Editing a nanobody against the bacillibactin transport regulator

The target is the bacillibactin transport regulator from Bacteroidota, possibly just one domain of it: MKDVTGQTVSQHIQDRVILEAKRLLYHSDKSVKEIAFELGYDDYPYFSRLFAKNTGISALAFRNKRYD

The starting binder is a nanobody (VHH): QVQLVESGGGVVQTGDSLMLSCTVSGHIPLFAVLGWFRQTPRKQREFVAAIIPSIGLTIYGNSVKGRFTVSRDNAKNMVYLRMNSLKPEDTAVYFCAVGGPIPGDELRPEDYKYWGQGTQVTVSS

The two are predicted to dock like this:
Amino acid sequence: MKDVTGQTVSQHIQDRVILEAKRLLYHSDKSVKEIAFELGYDDYPYFSRLFAKNTGISALAFRNKRYD
Amino acid sequence: QVQLVESGGGVVQTGDSLMLSCTVSGHIPLFAVLGWFRQTPRKQREFVAAIIPSIGLTIYGNSVKGRFTVSRDNAKNMVYLRMNSLKPEDTAVYFCAVGGPIPGDELRPEDYKYWGQGTQVTVSS
């Protein structure tokens, strides 16, 4: 299923998931595994790959940048 | 741990409207998908519509697009299916179900972990 831009519904969902993941990484000390679970991902390795694919860096690396 | 209860089914006539409710109890993930499916005897469950209640994103099956609307009341942990312009072909048992945010396949029943027991909708000629 695609929207008017050619993106699938799943791509829209992934964008919102990544936005919320970034927020949780920045504003909390929850582990990456805890964040994945709260967002609906039982498969933590899958979530980790999704995050890195969409952002270009690991979730842990992203969190560490909040102190730059 | 998650329980789903459908309500609002009944017998109506062609052209009528009906609203189904799904009450969700228990903990669901932030981006859970709540789907509506329907089933007649001898057929597989057919996708009707879905919503991600946290963000309000809705998805409709082709056979119901333009006639059915999914909505939410997050304060009550409820999701609704408003069915307008009902046809005899809409006669089925309607189920709500919850799954996770799975890429590309919100339409498949096998991707949903929790299911309600269903509510009958019968549309007379």

Numbering runs sequentially along each chain and follows no antibody scheme. The target's site combines helical residues, including Val9, Ser10, Ile13, Arg16, Val17, Glu20, Glu38, Leu39 and Tyr46, with a loop bearing Gly40, Tyr41 and Asp42. The nanobody meets it with its binding loops, CDR1, CDR2 and CDR3, and every edit is to the nanobody. The structures and binding effects described here, however plausible, are computed rather than measured.

1. What is valine in place of Pro103, a CDR3 residue resting against target Tyr46, likely to do to binding? Likely nothing, so proline stays. Valine keeps the Tyr46 contact, and binder Ile102 now meets target Ile13. One small nonpolar side chain seems to serve about as well as the other.

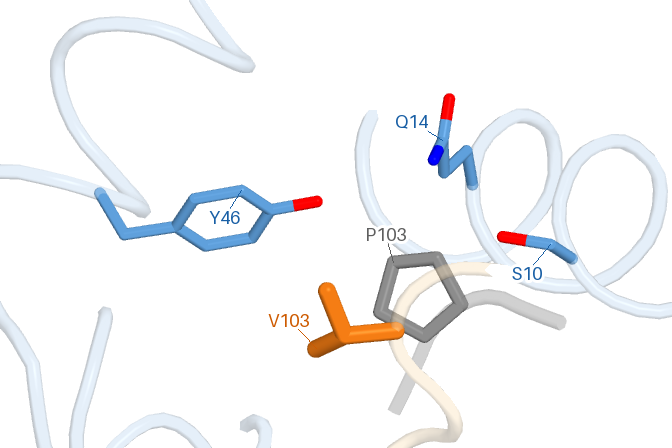
Valine (orange) in place of Pro103 (gray), with target Ser10, Gln14 and Tyr46 (blue). These views use one predicted model apiece and draw its polar contacts as dashes; the text follows the consensus of the predictions, so the two can differ.

2. Does lysine in place of Ser54, a CDR2 residue with no lasting target contact, affect binding? It is not predicted to, and the edit is set aside. Lysine grazes target Glu20, while binder Leu57 loses contact with target Ile13. Any attraction between the opposite charges may be too faint to matter, or offset by that loss.

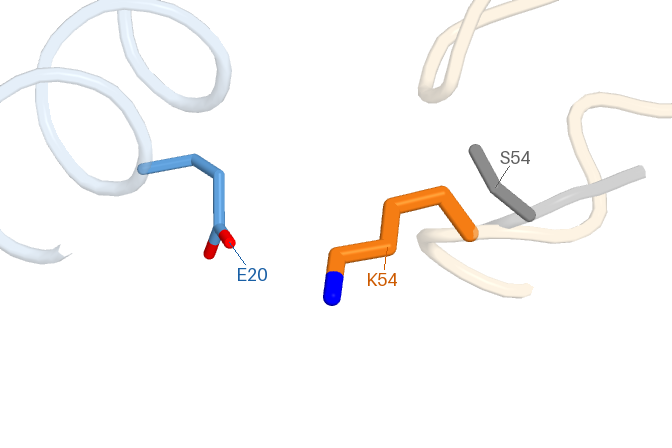
Lysine in place of Ser54, with target Glu20.

3. How does the nanobody bind with asparagine in place of Phe31, whose CDR1 ring lies against target Arg16, Val17, Glu20 and Leu39? It is predicted to bind more weakly than the starting design, still the best design so far. No reliable bound structure emerges. A small polar amide is probably a poor substitute for a ring covering valine, leucine and the carbon stems of charged side chains.

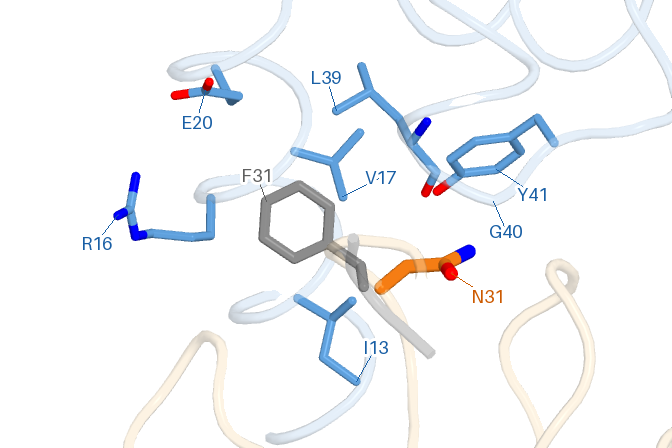
Asparagine in place of Phe31, with target residues including Arg16, Val17, Glu20 and Leu39.

4. Would affinity mature with tyrosine in place of Phe31, on that same patch, and serine in place of Asp105, a CDR3 residue brushing target Ser10? No, predicted affinity erodes, and both edits are dropped. The binder's placement becomes uncertain. Tyrosine's hydroxyl may be hard to bury where phenylalanine fits, but this round cannot separate the two edits.

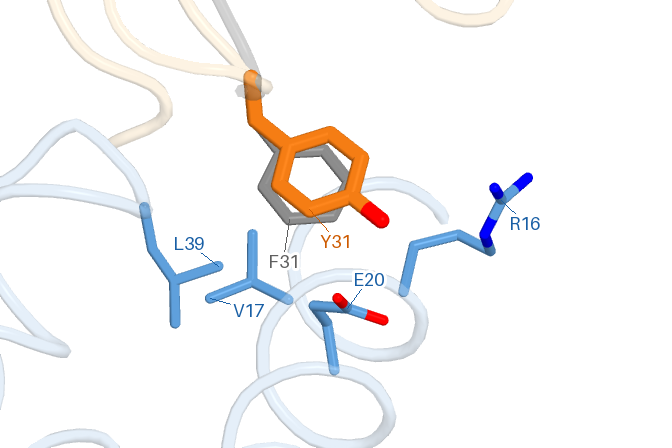
Tyrosine in place of Phe31, with target Arg16, Val17, Glu20 and Leu39.

5. Does the nanobody bind less well with leucine in place of Phe31, over target Val17 and Leu39, and tryptophan in place of Pro103, beside target Tyr46? Yes, less well by prediction, and neither edit is kept. The new contacts cannot be read with confidence. Leucine may underfill the ring's space, tryptophan may crowd its neighbours, or both.

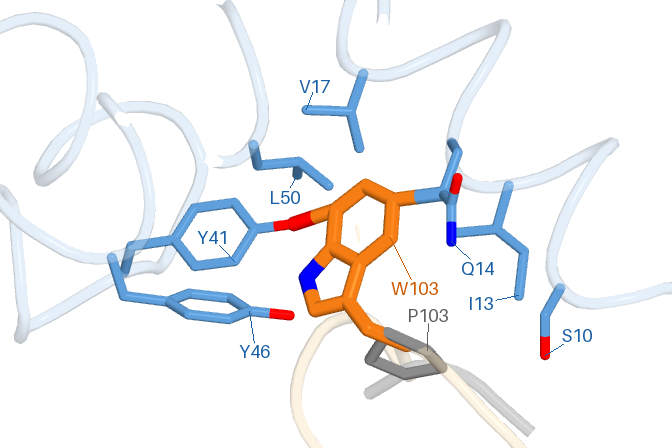
Tryptophan in place of Pro103, with target residues including Ile13, Gln14, Tyr41 and Tyr46.

6. What is glutamine in place of Pro29, which sits in CDR1 against target Gly40, likely to do to binding? Likely diminish it, so proline remains. The modelled complex has no dependable arrangement. Glycine leaves the target's backbone exposed, and a compact, rigid proline plausibly fits there better than a long, flexible side chain.

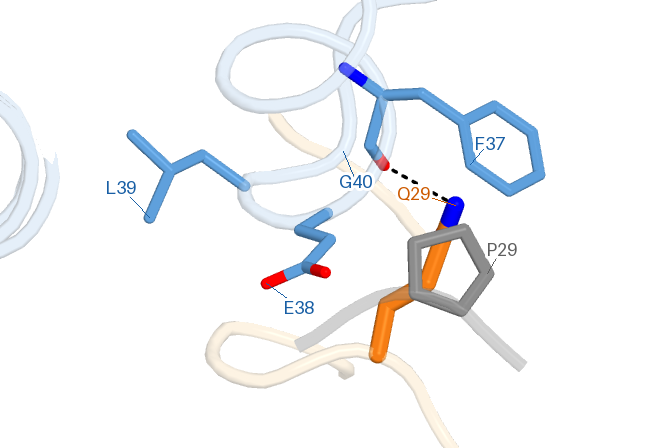
Glutamine in place of Pro29, with target Phe37, Glu38, Leu39 and Gly40.

7. Does leucine in place of Glu106, a CDR3 residue that only skims target Val9, affect binding? It doesn't appear to in the prediction, and the edit is left behind. Leucine lightly touches target Val9 and Ile13. These are suitable nonpolar partners, but it probably covers too little of them to gain anything.

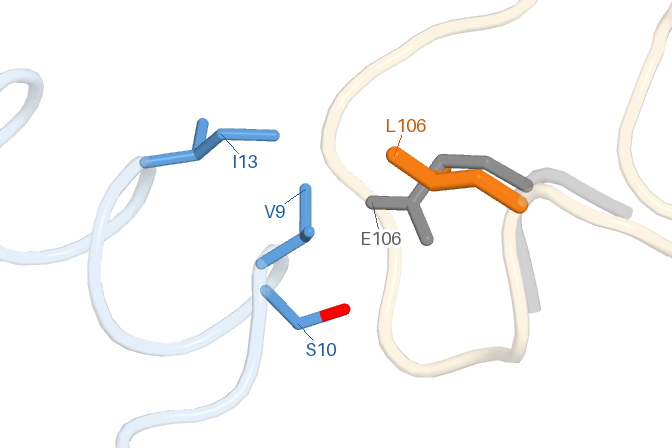
Leucine in place of Glu106, with target Val9, Ser10 and Ile13.

8. How does a variant with arginine in place of Glu106, at the same fringe by target Val9, compare with the best design so far? It is expected to bind about equally, so glutamate stays. Arginine just reaches target Ser10. With negative, nonpolar and positive side chains faring alike, this position seems to contribute little.

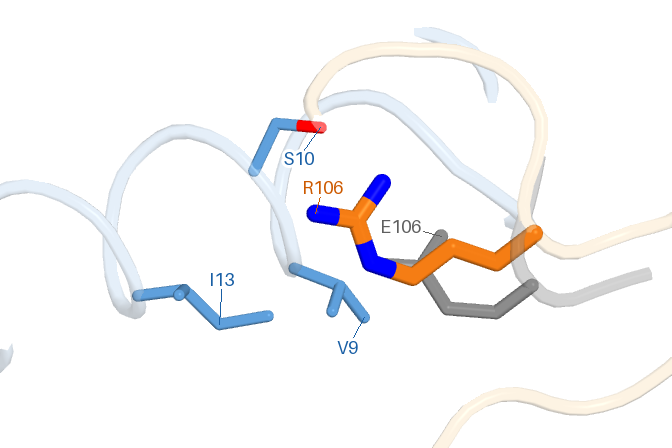
Arginine in place of Glu106, with target Val9, Ser10 and Ile13.

9. Would glutamine in place of Leu30 mature affinity, given that this CDR1 residue leans on target Glu20 and shares a backbone hydrogen bond with target Glu38? No, predicted affinity stays flat, and leucine is retained. Glutamine preserves both interactions, though binder Leu57 slips off target Ile13. The tolerance may arise because a bond between backbones needs no particular side chain.

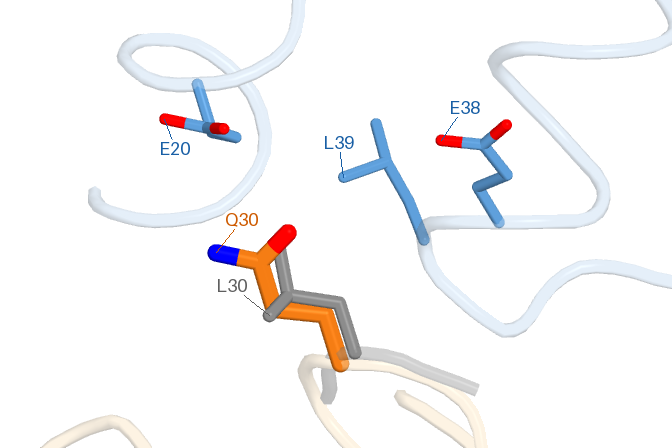
Glutamine in place of Leu30, with target Glu20, Glu38 and Leu39.

10. Does the nanobody bind less well with isoleucine in place of Pro29, the residue against target Gly40? Yes, computed binding weakens, and the edit is discarded. No trustworthy placement is found. Since both polar glutamine and nonpolar isoleucine fall short, proline's shape or its restraint on the loop probably matters more than greasiness alone.

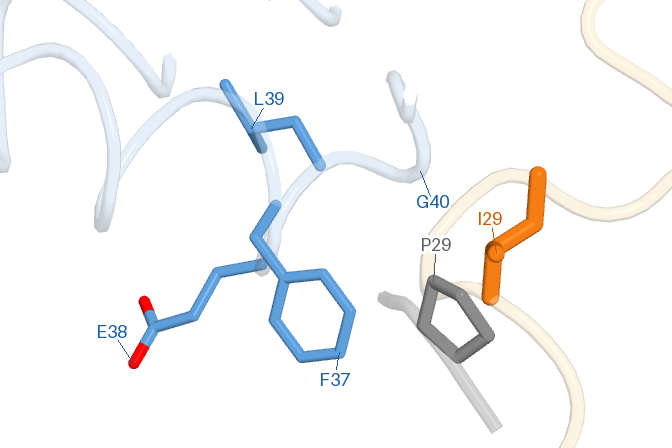
Isoleucine in place of Pro29, with target Phe37, Glu38, Leu39 and Gly40.

11. What are glycine in place of Ile59 and arginine in place of Pro101 likely to do, when the CDR2 isoleucine touches target Met1 and Val9 and the CDR3 proline touches target Gly40 and Tyr41? Likely diminish binding, so neither is adopted. The bound arrangement is unclear. Glycine removes a nonpolar side chain, while arginine puts bulk and charge where a small ring sat, and either could be responsible.

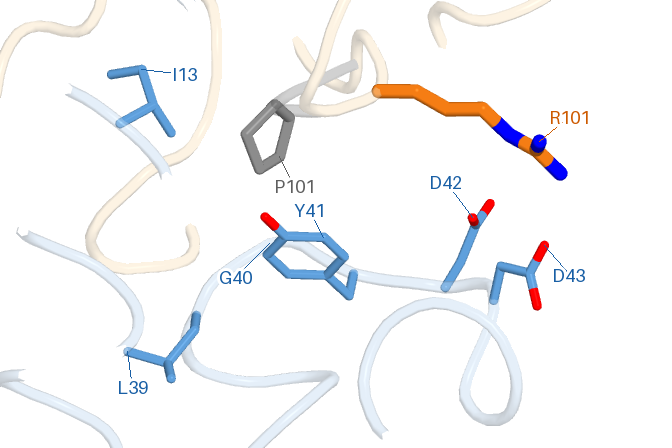
Arginine in place of Pro101, with target residues including Gly40, Tyr41, Asp42 and Asp43.

12. Does serine in place of Gly56, a CDR2 residue with no stable hold on the target, affect binding? It seems to: predicted binding improves, and this becomes the best design so far. Serine makes no steady contact either, so the contacts do not explain the gain. One possibility is that it steadies the loop, being less flexible than glycine.

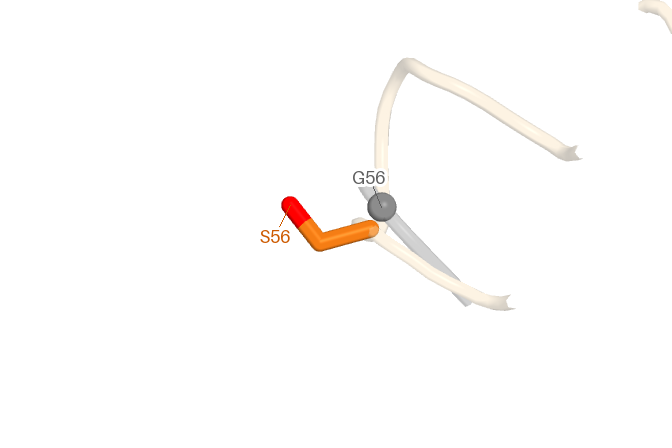
Serine in place of Gly56, with no target residue close enough to draw.

13. How does the Ser56 design bind with threonine in place of Leu30, which meets target Glu20 and Glu38, and tyrosine in place of Ile52, which presses from CDR2 on target Ile13? More weakly than before, the prediction says, and both edits are dropped. The structure is too uncertain to show new contacts. Threonine's branch close to the backbone could disturb CDR1, or tyrosine could be too large beside target Ile13.

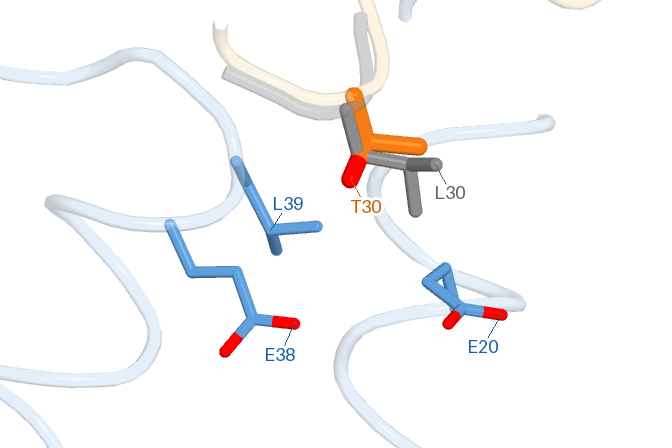
Threonine in place of Leu30, with target Glu20, Glu38 and Leu39.

14. Would glutamate in place of Pro103, which now only grazes target Ser10, Gln14 and Tyr46, count as an affinity-maturing edit? Yes, predicted affinity rises, and Glu103 is carried forward with Ser56. Glutamate settles against target Tyr46, binder Ile102 meets target Ile13, and binder Phe31 gains a backbone hydrogen bond with target Leu39. Valine made similar Tyr46 and Ile13 contacts possible without benefit, so the difference may lie in glutamate's ability to accept a hydrogen bond from the tyrosine hydroxyl.

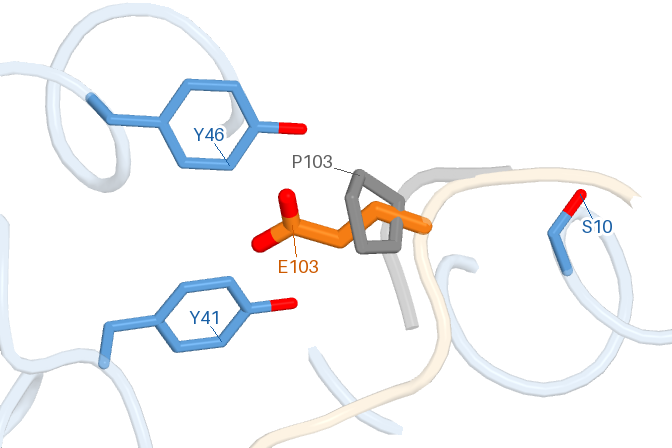
Glutamate in place of Pro103, with target Ser10, Tyr41 and Tyr46.

15. Does the nanobody bind less well with lysine in place of Ser54, now brushing target Arg16, and valine in place of Tyr112, a CDR3 residue without steady target contact? No, it is predicted to bind better, and both edits join the best design so far. Lysine skims target Glu20, and valine makes no lasting contact. Binder Phe31 loses its new hydrogen bond, binder Ile59 leaves target Met1, and binder Pro101 leaves target Gly40, so the contacts hardly account for the gain. Lysine alone was neutral in round 2, but on an earlier design, so neither edit can claim the credit.

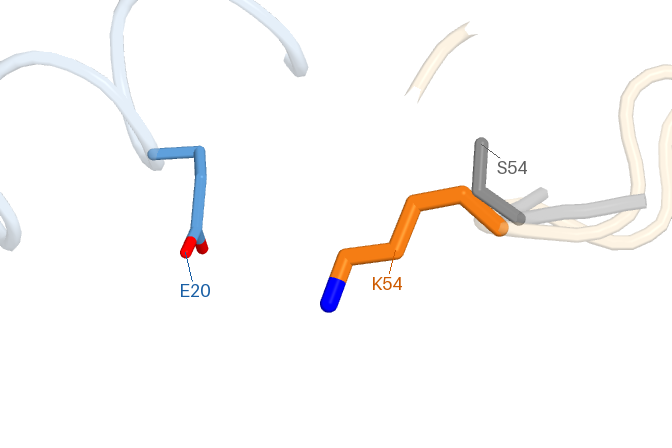
Lysine in place of Ser54, with target Glu20.

16. What are valine in place of Lys54 and isoleucine in place of Asp105 likely to do, when the old residues lightly touch target Glu20 and Val9, respectively? Likely diminish binding, so both are set aside. Valine grazes target Arg16, and isoleucine finds no steady partner, although binder Phe31 regains its bond to target Leu39 and binder Pro101 returns to target Gly40. Trading charges at the rim for nonpolar groups with little to cover may be costly, but each edit's share is unknown.

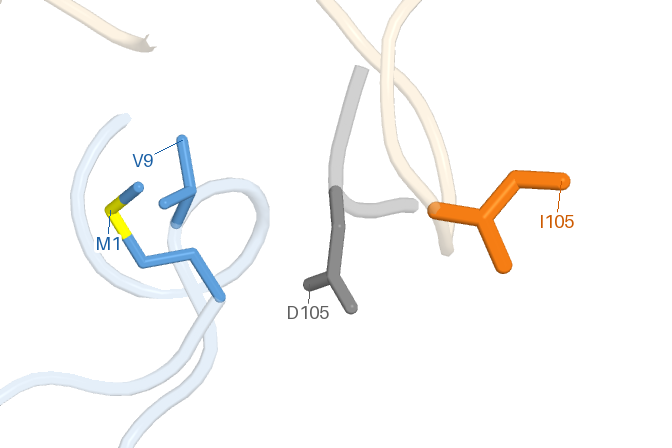
Isoleucine in place of Asp105, with target Met1 and Val9.

17. Does tryptophan in place of Leu57, which lies in CDR2 against target Ile13, affect binding? It seems to: modelled binding weakens, and leucine stays. Tryptophan rests on target His12 instead. Binder Leu30 gains contact with target Leu39, and the same Phe31 and Pro101 interactions reappear, without making up the difference. The large ring may simply not fit where leucine meets target Ile13.

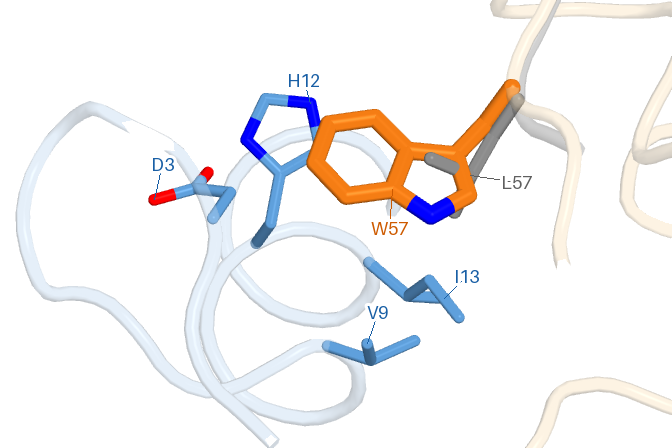
Tryptophan in place of Leu57, with target Asp3, Val9, His12 and Ile13.

18. How does asparagine in place of Phe31, still seated on target Arg16, Val17, Glu20 and Leu39, compare with the best design so far? The variant is predicted to bind far more weakly and is discarded. As in round 3, it has no convincing bound structure. The gains made elsewhere apparently cannot replace the ring's nonpolar packing.

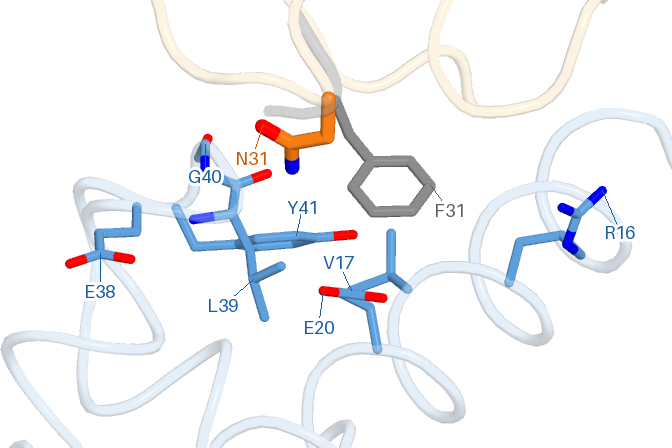
Asparagine in place of Phe31, laid onto the earlier design's pose, with target residues including Arg16, Val17, Glu20 and Leu39.

19. Would tyrosine in place of Asp105, which just reaches target Val9, mature affinity? No, computed affinity erodes, and aspartate is kept. Tyrosine lies against target Thr8, binder Lys54 forms a salt bridge with target Glu20, and the Phe31 and Pro101 interactions return again. These added contacts do not explain the loss. Every variant lacking binder Asp105 fares worse, hinting that it supports the loop or the charge balance, though only this round isolates it.

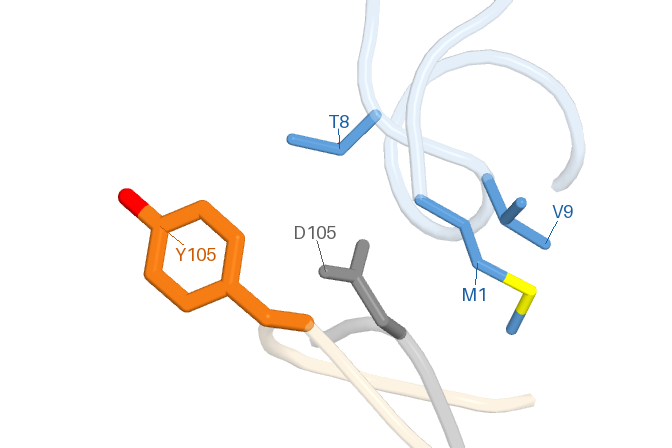
Tyrosine in place of Asp105, with target Met1, Thr8 and Val9.

The best design overall comes from round 15: QVQLVESGGGVVQTGDSLMLSCTVSGHIPLFAVLGWFRQTPRKQREFVAAIIPKISLTIYGNSVKGRFTVSRDNAKNMVYLRMNSLKPEDTAVYFCAVGGPIEGDELRPEDVKYWGQGTQVTVSS

It carries lysine in place of Ser54, serine in place of Gly56, glutamate in place of Pro103 and valine in place of Tyr112. It is predicted to bind far better than the starting design, and its interface is modelled with moderate confidence.

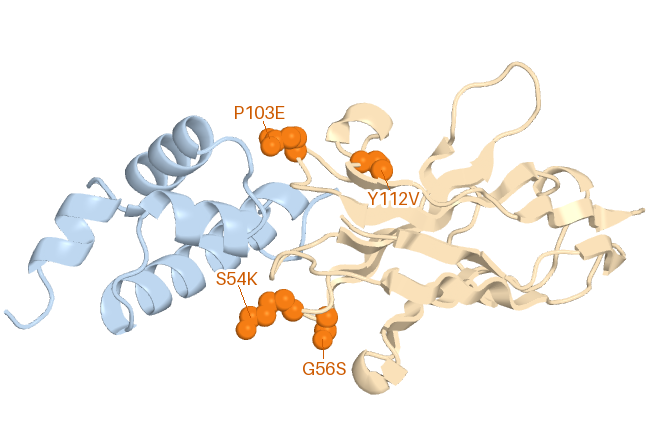
The final complex, with the target pale blue, the binder pale orange and the side chains that differ from the start as orange spheres.

Against this target, the predictions favor a CDR1 with phenylalanine at 31, covering target Arg16, Val17, Glu20 and Leu39, and proline at 29, against target Gly40. Binder position 30 bonds through its backbone to target Glu38 and accepts leucine or glutamine. Target Ile13 is surrounded by aliphatic side chains from binder Ile52, Ile55, Leu57 and Ile102.

In CDR3, they favor glutamate at 103, which hydrogen-bonds to target Tyr46 in the final model. Nearby, binder Pro101 rests on target Tyr41, binder Gly104 shares a backbone hydrogen bond with target Ser10, and binder Lys113 forms a salt bridge with target Asp42. Outside the main contacts, they favor binder Ser56, Asp105, and Lys54 together with Val112, while position 106 shows no preference among the residues tried.

The predictions argue against replacing binder Phe31 or Pro29, and against large aromatics at binder positions 57 and 105, even when these bring extra contacts.